# Design review: a minibinder against a PHP-family hydrolase

The starting design was a helical minibinder of 77 residues, modelled against a loop-rich site on a Eubacteriales protein classed among the histidinol phosphatases and related hydrolases of the PHP family.

Target sequence, possibly a single domain: MEPQNIYKVELHAHTDETSLCGHVPAAGQVELYLKGGYQCLVLTDHYFPDFFTKLYPGKSWDEYADMLLAGYRAAKKAAEGTALTVLLGFELRSYEGMEDFLCYGMTEEDVYRYPMICQKSVKDMCDFAHQKGWFINQAHPYRDDYAQLHPVKDPTLIDAVEVYNGTPYVHNHNELALEWARKHHVIELSGSDAHRDYGACRGGIAFPYPIYSSQALIEGIKKQDYTLLRTQDEMQY

Starting binder sequence: SAEERAREHRRRRWSSVFNEGYLLELADAHADDPDAREIRALLERAKREGTDEALDAFARKYLELRDSGRFSSLRRQ

The two are predicted to dock like this:
Amino acid sequence: MEPQNIYKVELHAHTDETSLCGHVPAAGQVELYLKGGYQCLVLTDHYFPDFFTKLYPGKSWDEYADMLLAGYRAAKKAAEGTALTVLLGFELRSYEGMEDFLCYGMTEEDVYRYPMICQKSVKDMCDFAHQKGWFINQAHPYRDDYAQLHPVKDPTLIDAVEVYNGTPYVHNHNELALEWARKHHVIELSGSDAHRDYGACRGGIAFPYPIYSSQALIEGIKKQDYTLLRTQDEMQY
Amino acid sequence: SAEERAREHRRRRWSSVFNEGYLLELADAHADDPDAREIRALLERAKREGTDEALDAFARKYLELRDSGRFSSLRRQ
């Protein structure tokens, strides 16, 4: 008897508490993902403390770390007593480029301990994440609306690549990402990239068992115990 | 030049942070609201001018409205 992959996990979502471009509060995302039948929501707000220091100057790193954690903490609180598990992640972007990297495995203590990860090169940022035991999933590697994005030239820098990004009305080139992942034997993942209510619950992965920790998530991904989730309701431009 | 490319990179980095389509939709839905009018004007100025000053002015107003709960209030109307 084959196991059913019924425990849905979102891998790419934003809140308006932490992401400058976010438009759904964390509690709203929790409600949307409960209604969508998800068991686990990984929040991956943009890691942009460099913009926080410009726009909200004069704070300590601990205060900027509080801002980075605000969406996650609000979601954890909103999910108390519900069937939804909320996990911490980030969408990292190096100062030197426009490519985005989803990062799983960071703890709240890590956020306070390691300031300004974004001020590393792409290589140094990915190497640093791996030294800490974190997992790197390159987001929407061929998206071309705000910049011409490309997957990393050295596939060993990342652990996975997003072969499905669920952002509606943008040209993600998901088929190119899939071709790249298969050519280079990179783990294939999916995410909604949820910023607005209509963008939630469009992607992710589904396991035959529930996910309660970032360690369990990373282990399940590496074992490839999941199926990809995706939405087919409109064109992938 | 390297300086020109670095300046253009910084401008693209700033502009990629904001979801202008959503903001325009929200502002159009609330055209009588002074905050909606101002954020729309600042966004249009930032797009037209592309200067750090125009981008900073937009970003600061955006965050003022977000931090005061105005976007959530407008969405509930």

The binder's first helix ran from H9, beside target M98, to V17, against target L20, F48 and F51. The following loop and second helix met target H23 and R196, while the fourth helix reached target D16, L20 and K54 to Y56.

All structures and binding effects here are model predictions, and experiments might show something different. Every swap was in the binder, and each mutant was compared with the reference, the best design up to that point.

## 1. F18V and G21M

Loop residue F18 rested on target L20, and G21, in the second helix, grazed target R196. The double mutation compromised predicted affinity. The mutant could not be placed reliably on the target. Lost aromatic packing or added bulk at binder position 21 could have been responsible.

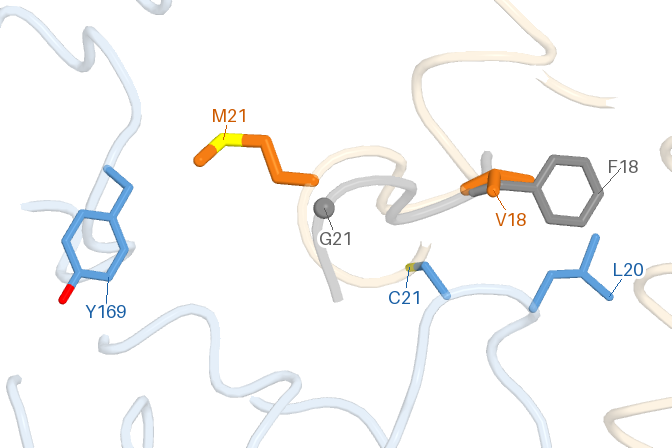
G21M and F18V near target L20, C21 and Y169, with old side chains gray, new ones orange and target residues blue. Dashes in these pictures mark polar contacts in a single prediction; the text counts only contacts that most of the models share.

## 2. R13L and F18Y

In the first helix, R13 formed a salt bridge with target D50, touched F51 and hydrogen-bonded to the S94 backbone, while binder F18 lay against target L20. For modelled binding, the pair was detrimental. No dependable bound arrangement emerged, so the contacts offered no explanation, and neither swap could be blamed alone.

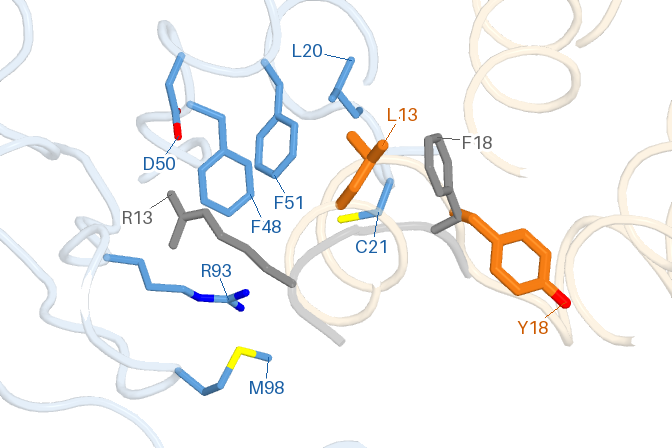
R13L and F18Y laid onto the earlier design's pose, near target L20, D50, F51 and R93.

## 3. N19D

N19, in the loop after the first helix, hydrogen-bonded to target R196. Applied to this binder, N19D was predicted to be beneficial, and the mutant became the reference.

D19 made a salt bridge with target R196 and packed against C21 and H23. Binder E25 also paired with that arginine, although the fourth helix lost some packing. Aspartate is nearly the same size as asparagine, so the gain probably came from placing a negative charge beside a positive one.

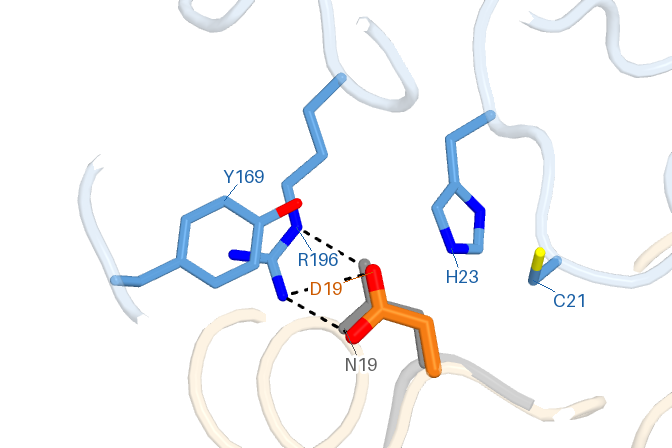
N19D beside target C21, H23, Y169 and R196.

## 4. V17I

V17, at the end of the first helix, sat against target L20, F48 and F51 and shared a backbone hydrogen bond with C21. It seemed that V17I left predicted affinity about where it was, and valine stayed. Isoleucine kept those contacts, while binder H9 and R12 lost their packing around target M98. The hydrophobic patch apparently accepted an extra carbon without rewarding it.

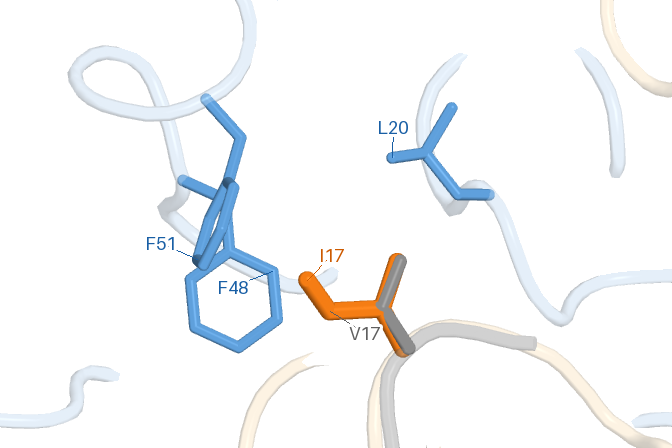
V17I against target L20, F48 and F51.

## 5. R66N

R66 reached from the fourth helix to hydrogen-bond with the backbone of target D16 and lean on L20. The change hurt computed binding and was dropped. The mutant's position on the target was uncertain. Asparagine, short and uncharged, may have been poorly suited to reaching that loop's backbone carbonyls.

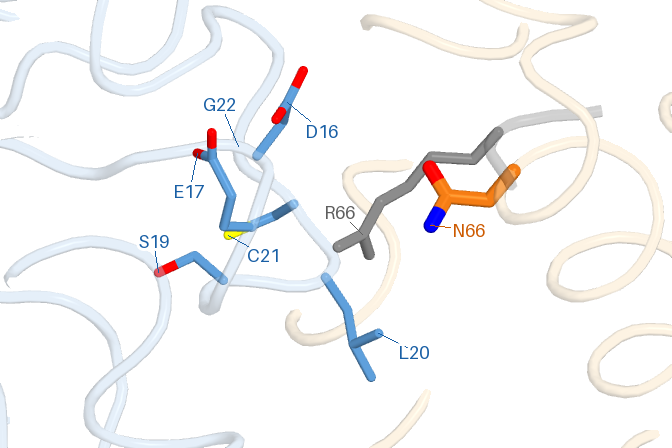
R66N beside target D16, S19, L20 and G22.

## 6. R12Y and D19E

R12, in the first helix, touched target M98, and binder D19 engaged target C21, H23 and R196. Together the mutations spared predicted affinity without improving it, so neither was kept.

Y12 spread over target M98, Y146, A147 and L149. E19 retained the salt bridge and hydrogen-bonded to target Y169 but left H23. Contacts elsewhere both formed and broke, and losses at binder R13 and W14 may have offset the gains.

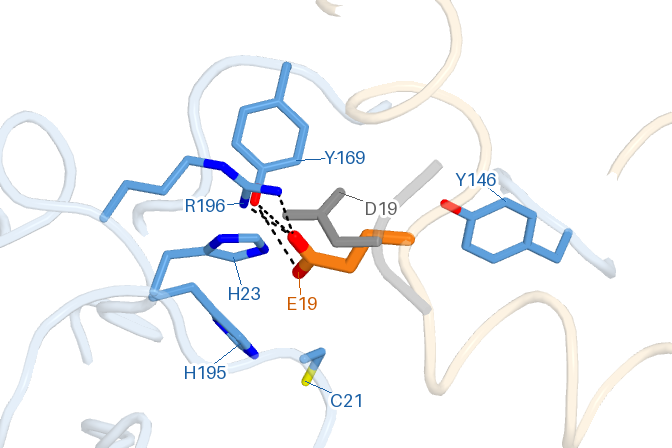
D19E among target C21, H23, Y169 and R196.

## 7. V17L and E25D

V17 occupied the target's L20, F48 and F51 patch, and E25, in the second helix, formed a salt bridge with target R196. For predicted binding, the combination was neutral, and the reference stood. L17 preserved valine's contacts, whereas D25 only brushed the arginine. The patch again appeared tolerant of a larger aliphatic side chain.

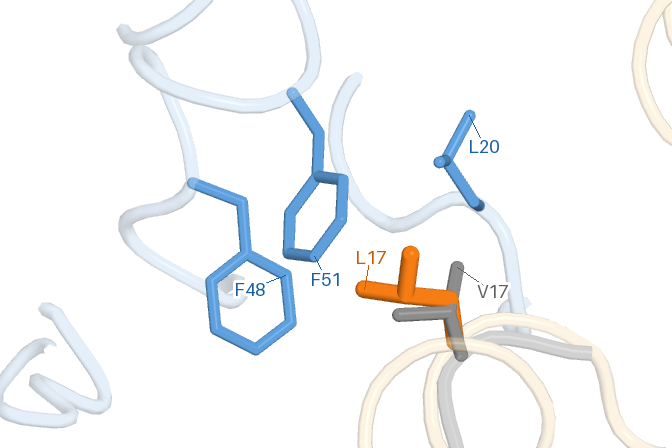
V17L against target L20, F48 and F51.

## 8. E25D

This mutant shortened E25, the partner of target R196, with no accompanying swap. E25D was predicted to be neutral for binding and was not adopted. Aspartate scarcely reached the arginine, which suggested that this salt bridge was dispensable, perhaps because binder D19 already supplied a countercharge.

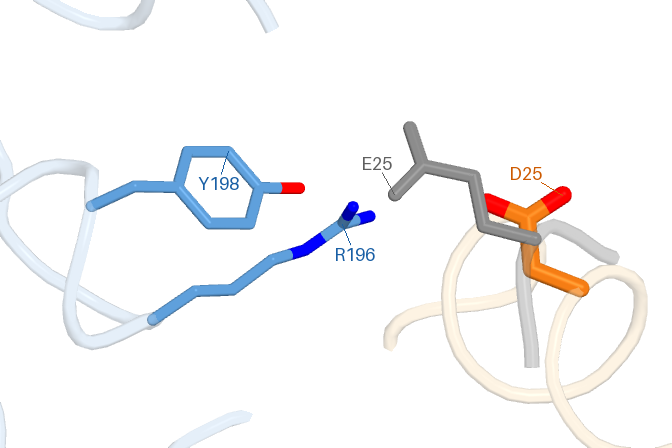
E25D near target R196 and Y198.

## 9. G21F

G21 made only glancing contact with target R196. It seemed that G21F left expected affinity far lower, and glycine stayed. No credible complex was obtained. A large ring may have crowded the interface or disturbed the binder's own fold, consistent with the earlier setback involving G21M.

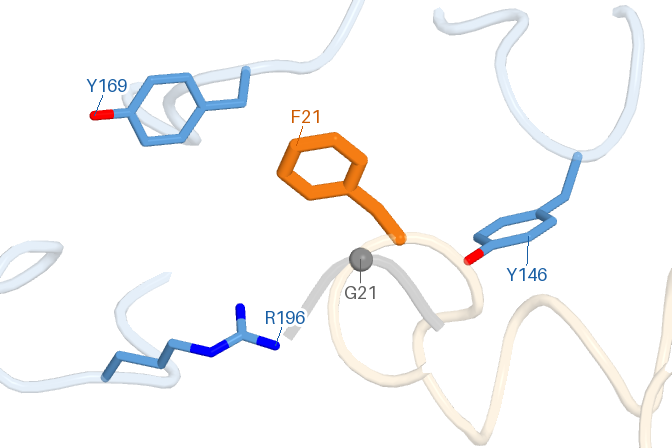
G21F near target Y146, Y169 and R196.

## 10. E25M and L63I

E25 paired with target R196, and L63, in the fourth helix, packed against target L55. The combined change hurt modelled binding and was set aside.

M25 found no lasting partner, I63 touched target L55 and Y56, and binder D19 lost its packing with target H23. Losing the E25 salt bridge was an unlikely explanation by itself, since E25D had given it up without evident cost.

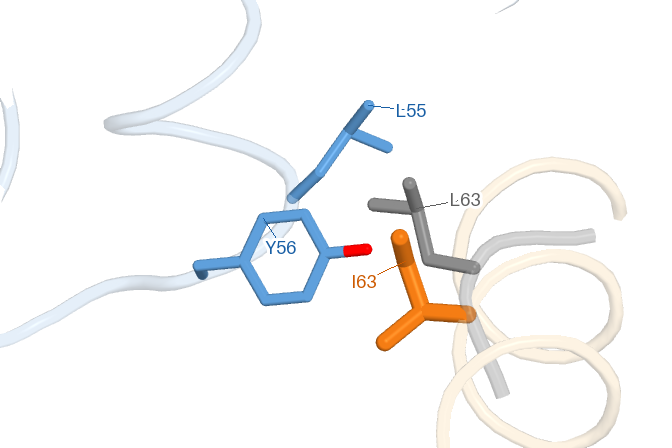
L63I beside target L55 and Y56, with the old binder laid onto the new pose.

## 11. H9F and R66K

H9, in the first helix, hydrogen-bonded to the backbone of target Y95 and rested on G97 and M98. Binder R66 contacted target D16 and L20. Applied together, the swaps were predicted to be beneficial, and both entered the reference.

F9 gave up the hydrogen bond but covered target E96, G97 and M98. K66 packed against target D16 and bonded to the backbones of S19, L20 and G22. A phenyl ring can lie flat along a loop, and lysine's compact charged tip can sit among carbonyls. Either or both could have supplied the gain.

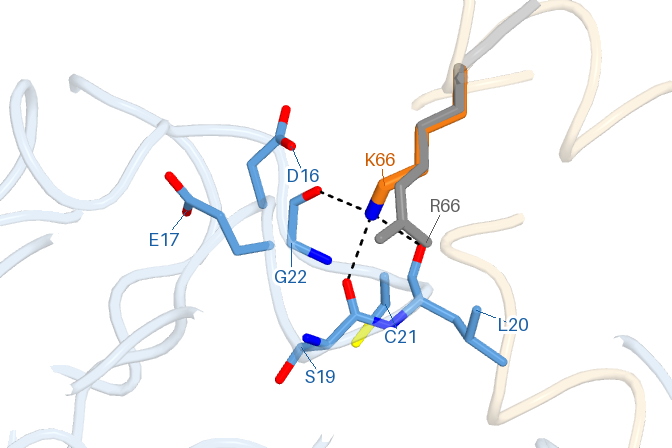
R66K beside target D16, S19, L20 and G22.

## 12. L63I

In the updated reference, L63 touched target L55 and Y56. For computed binding, L63I was beneficial, and it was carried forward.

I63 kept the same partners, but binder K66 gained a salt bridge with target D16, and binder D67 gained packing and a hydrogen bond with target Y56. The β-branched side chain may have seated the fourth helix more favorably. This cast suspicion on E25M in mutant 10, although the backgrounds differed.

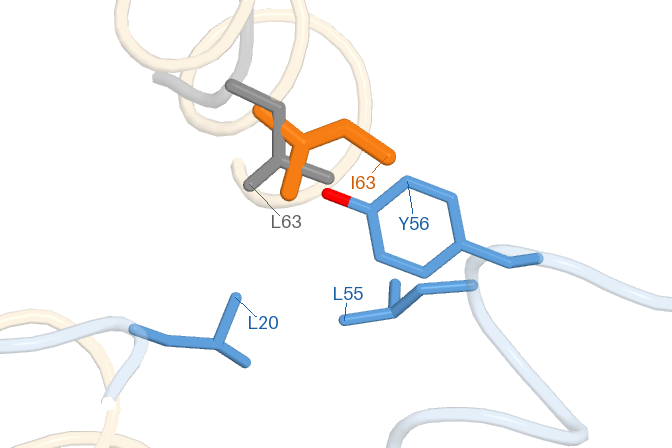
L63I near target L20, L55 and Y56.

## 13. R13Y

R13 now paired with target D50, packed against F51, Y95 and M98, and bonded to the S94 and G97 backbones, while lying near the target's positive R93. It seemed that R13Y left predicted affinity roughly unchanged, and arginine stayed. Y13 touched only target D50, and neighboring binder residues lost contacts too. Relief of charge repulsion may have compensated for these losses.

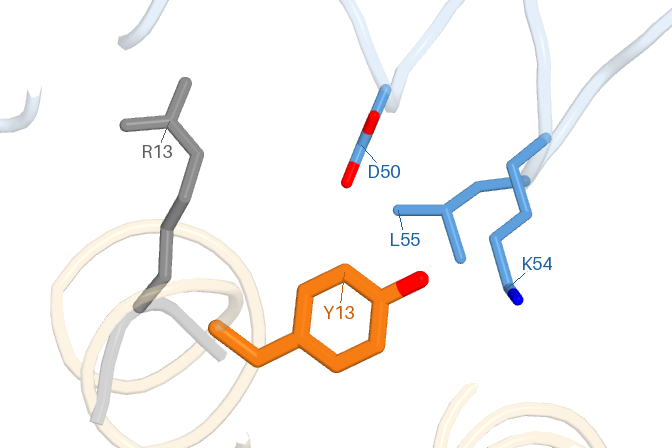
R13Y near target D50, K54 and L55, with the old binder laid onto the new pose.

## 14. R12V

By this stage, R12 lay against target Y146 and hydrogen-bonded to its backbone. The R12V change was neutral for modelled binding and was not retained. Valine lost the hydrogen bond but packed against target M98 and Y146, suggesting that modest nonpolar contact served about as well.

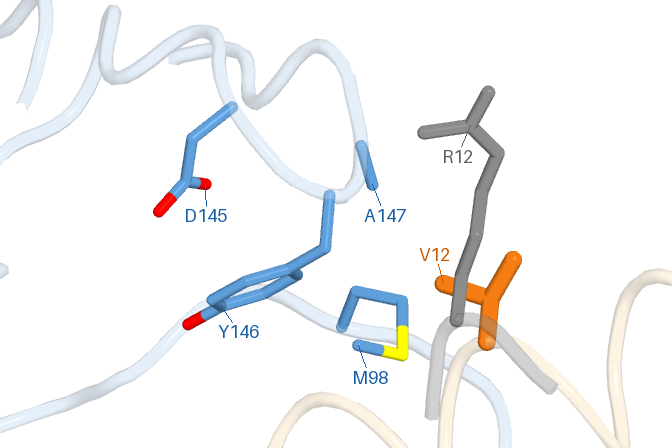
R12V near target M98, D145, Y146 and A147.

## 15. D52E and D56L

Neither D52 nor D56, both in the fourth helix, held a persistent target contact in the reference. The double mutation boosted predicted affinity and became the new reference.

E52 formed a salt bridge with target K54, and L56 skimmed target K54 and L55, although binder K66 lost its salt bridge. Glutamate's longer reach may have helped, and both new residues favor helices more than aspartate does. Their contributions were not separated.

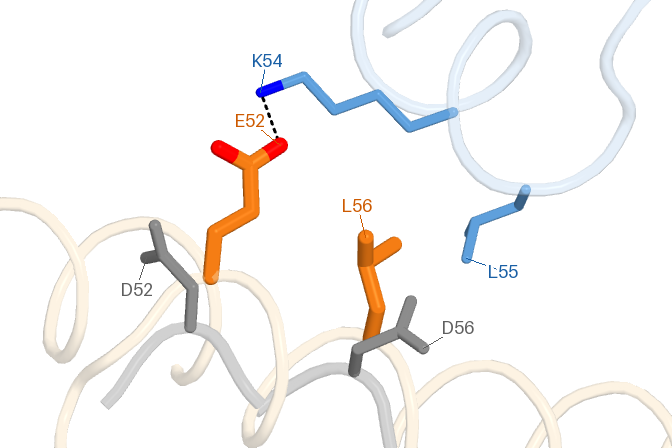
D56L and D52E beside target K54 and L55.

## 16. R60A

R60, in the fourth helix, only just reached target K54 and L55. For expected binding, R60A was neutral, and the reference was unchanged. Alanine made no consistent target contact, while binder R12 picked up packing with target M98. R60 had probably contributed little.

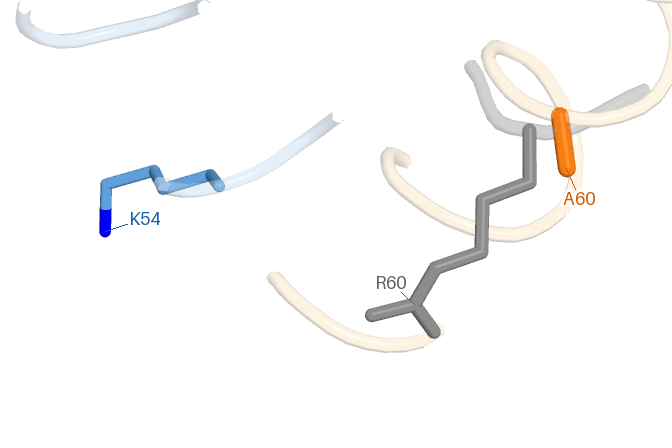
R60A near target K54.

## The final design and what the target wants

The best design was mutant 15, carrying H9F, N19D, D52E, D56L, L63I and R66K. It was predicted to bind far better than the start, with a confidently modelled interface.

Final binder sequence: SAEERAREFRRRRWSSVFDEGYLLELADAHADDPDAREIRALLERAKREGTEEALLAFARKYIELKDSGRFSSLRRQ

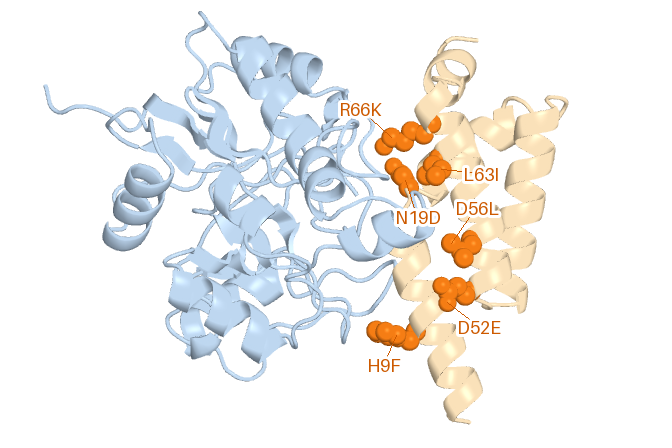
The final complex, with the target pale blue, the binder pale orange and side chains that differ from the start as orange spheres.

The predictions favored a hydrophobic center with polar partners around it. Binder W14, V17 and F18 together covered target L20, F48, F51 and L55, with valine, isoleucine or leucine all acceptable at position 17. The clearest single gains came from aspartate at binder position 19, facing target R196, and isoleucine at 63, against target L55 and Y56.

Other preferences rested on paired swaps: binder F9 on the target's E96 to M98 loop together with binder K66 on the D16 to G22 loop, and binder E52 together with L56 near target K54. Binder positions 12, 13 and 60 tolerated some change, while W14, S16, Y22 and D67 made contacts but were never varied.

The predictions argued most strongly against bulk at binder position 21, and also against a short, neutral side chain at 66. With less certainty, they favored keeping phenylalanine at 18 and an acidic residue at 25.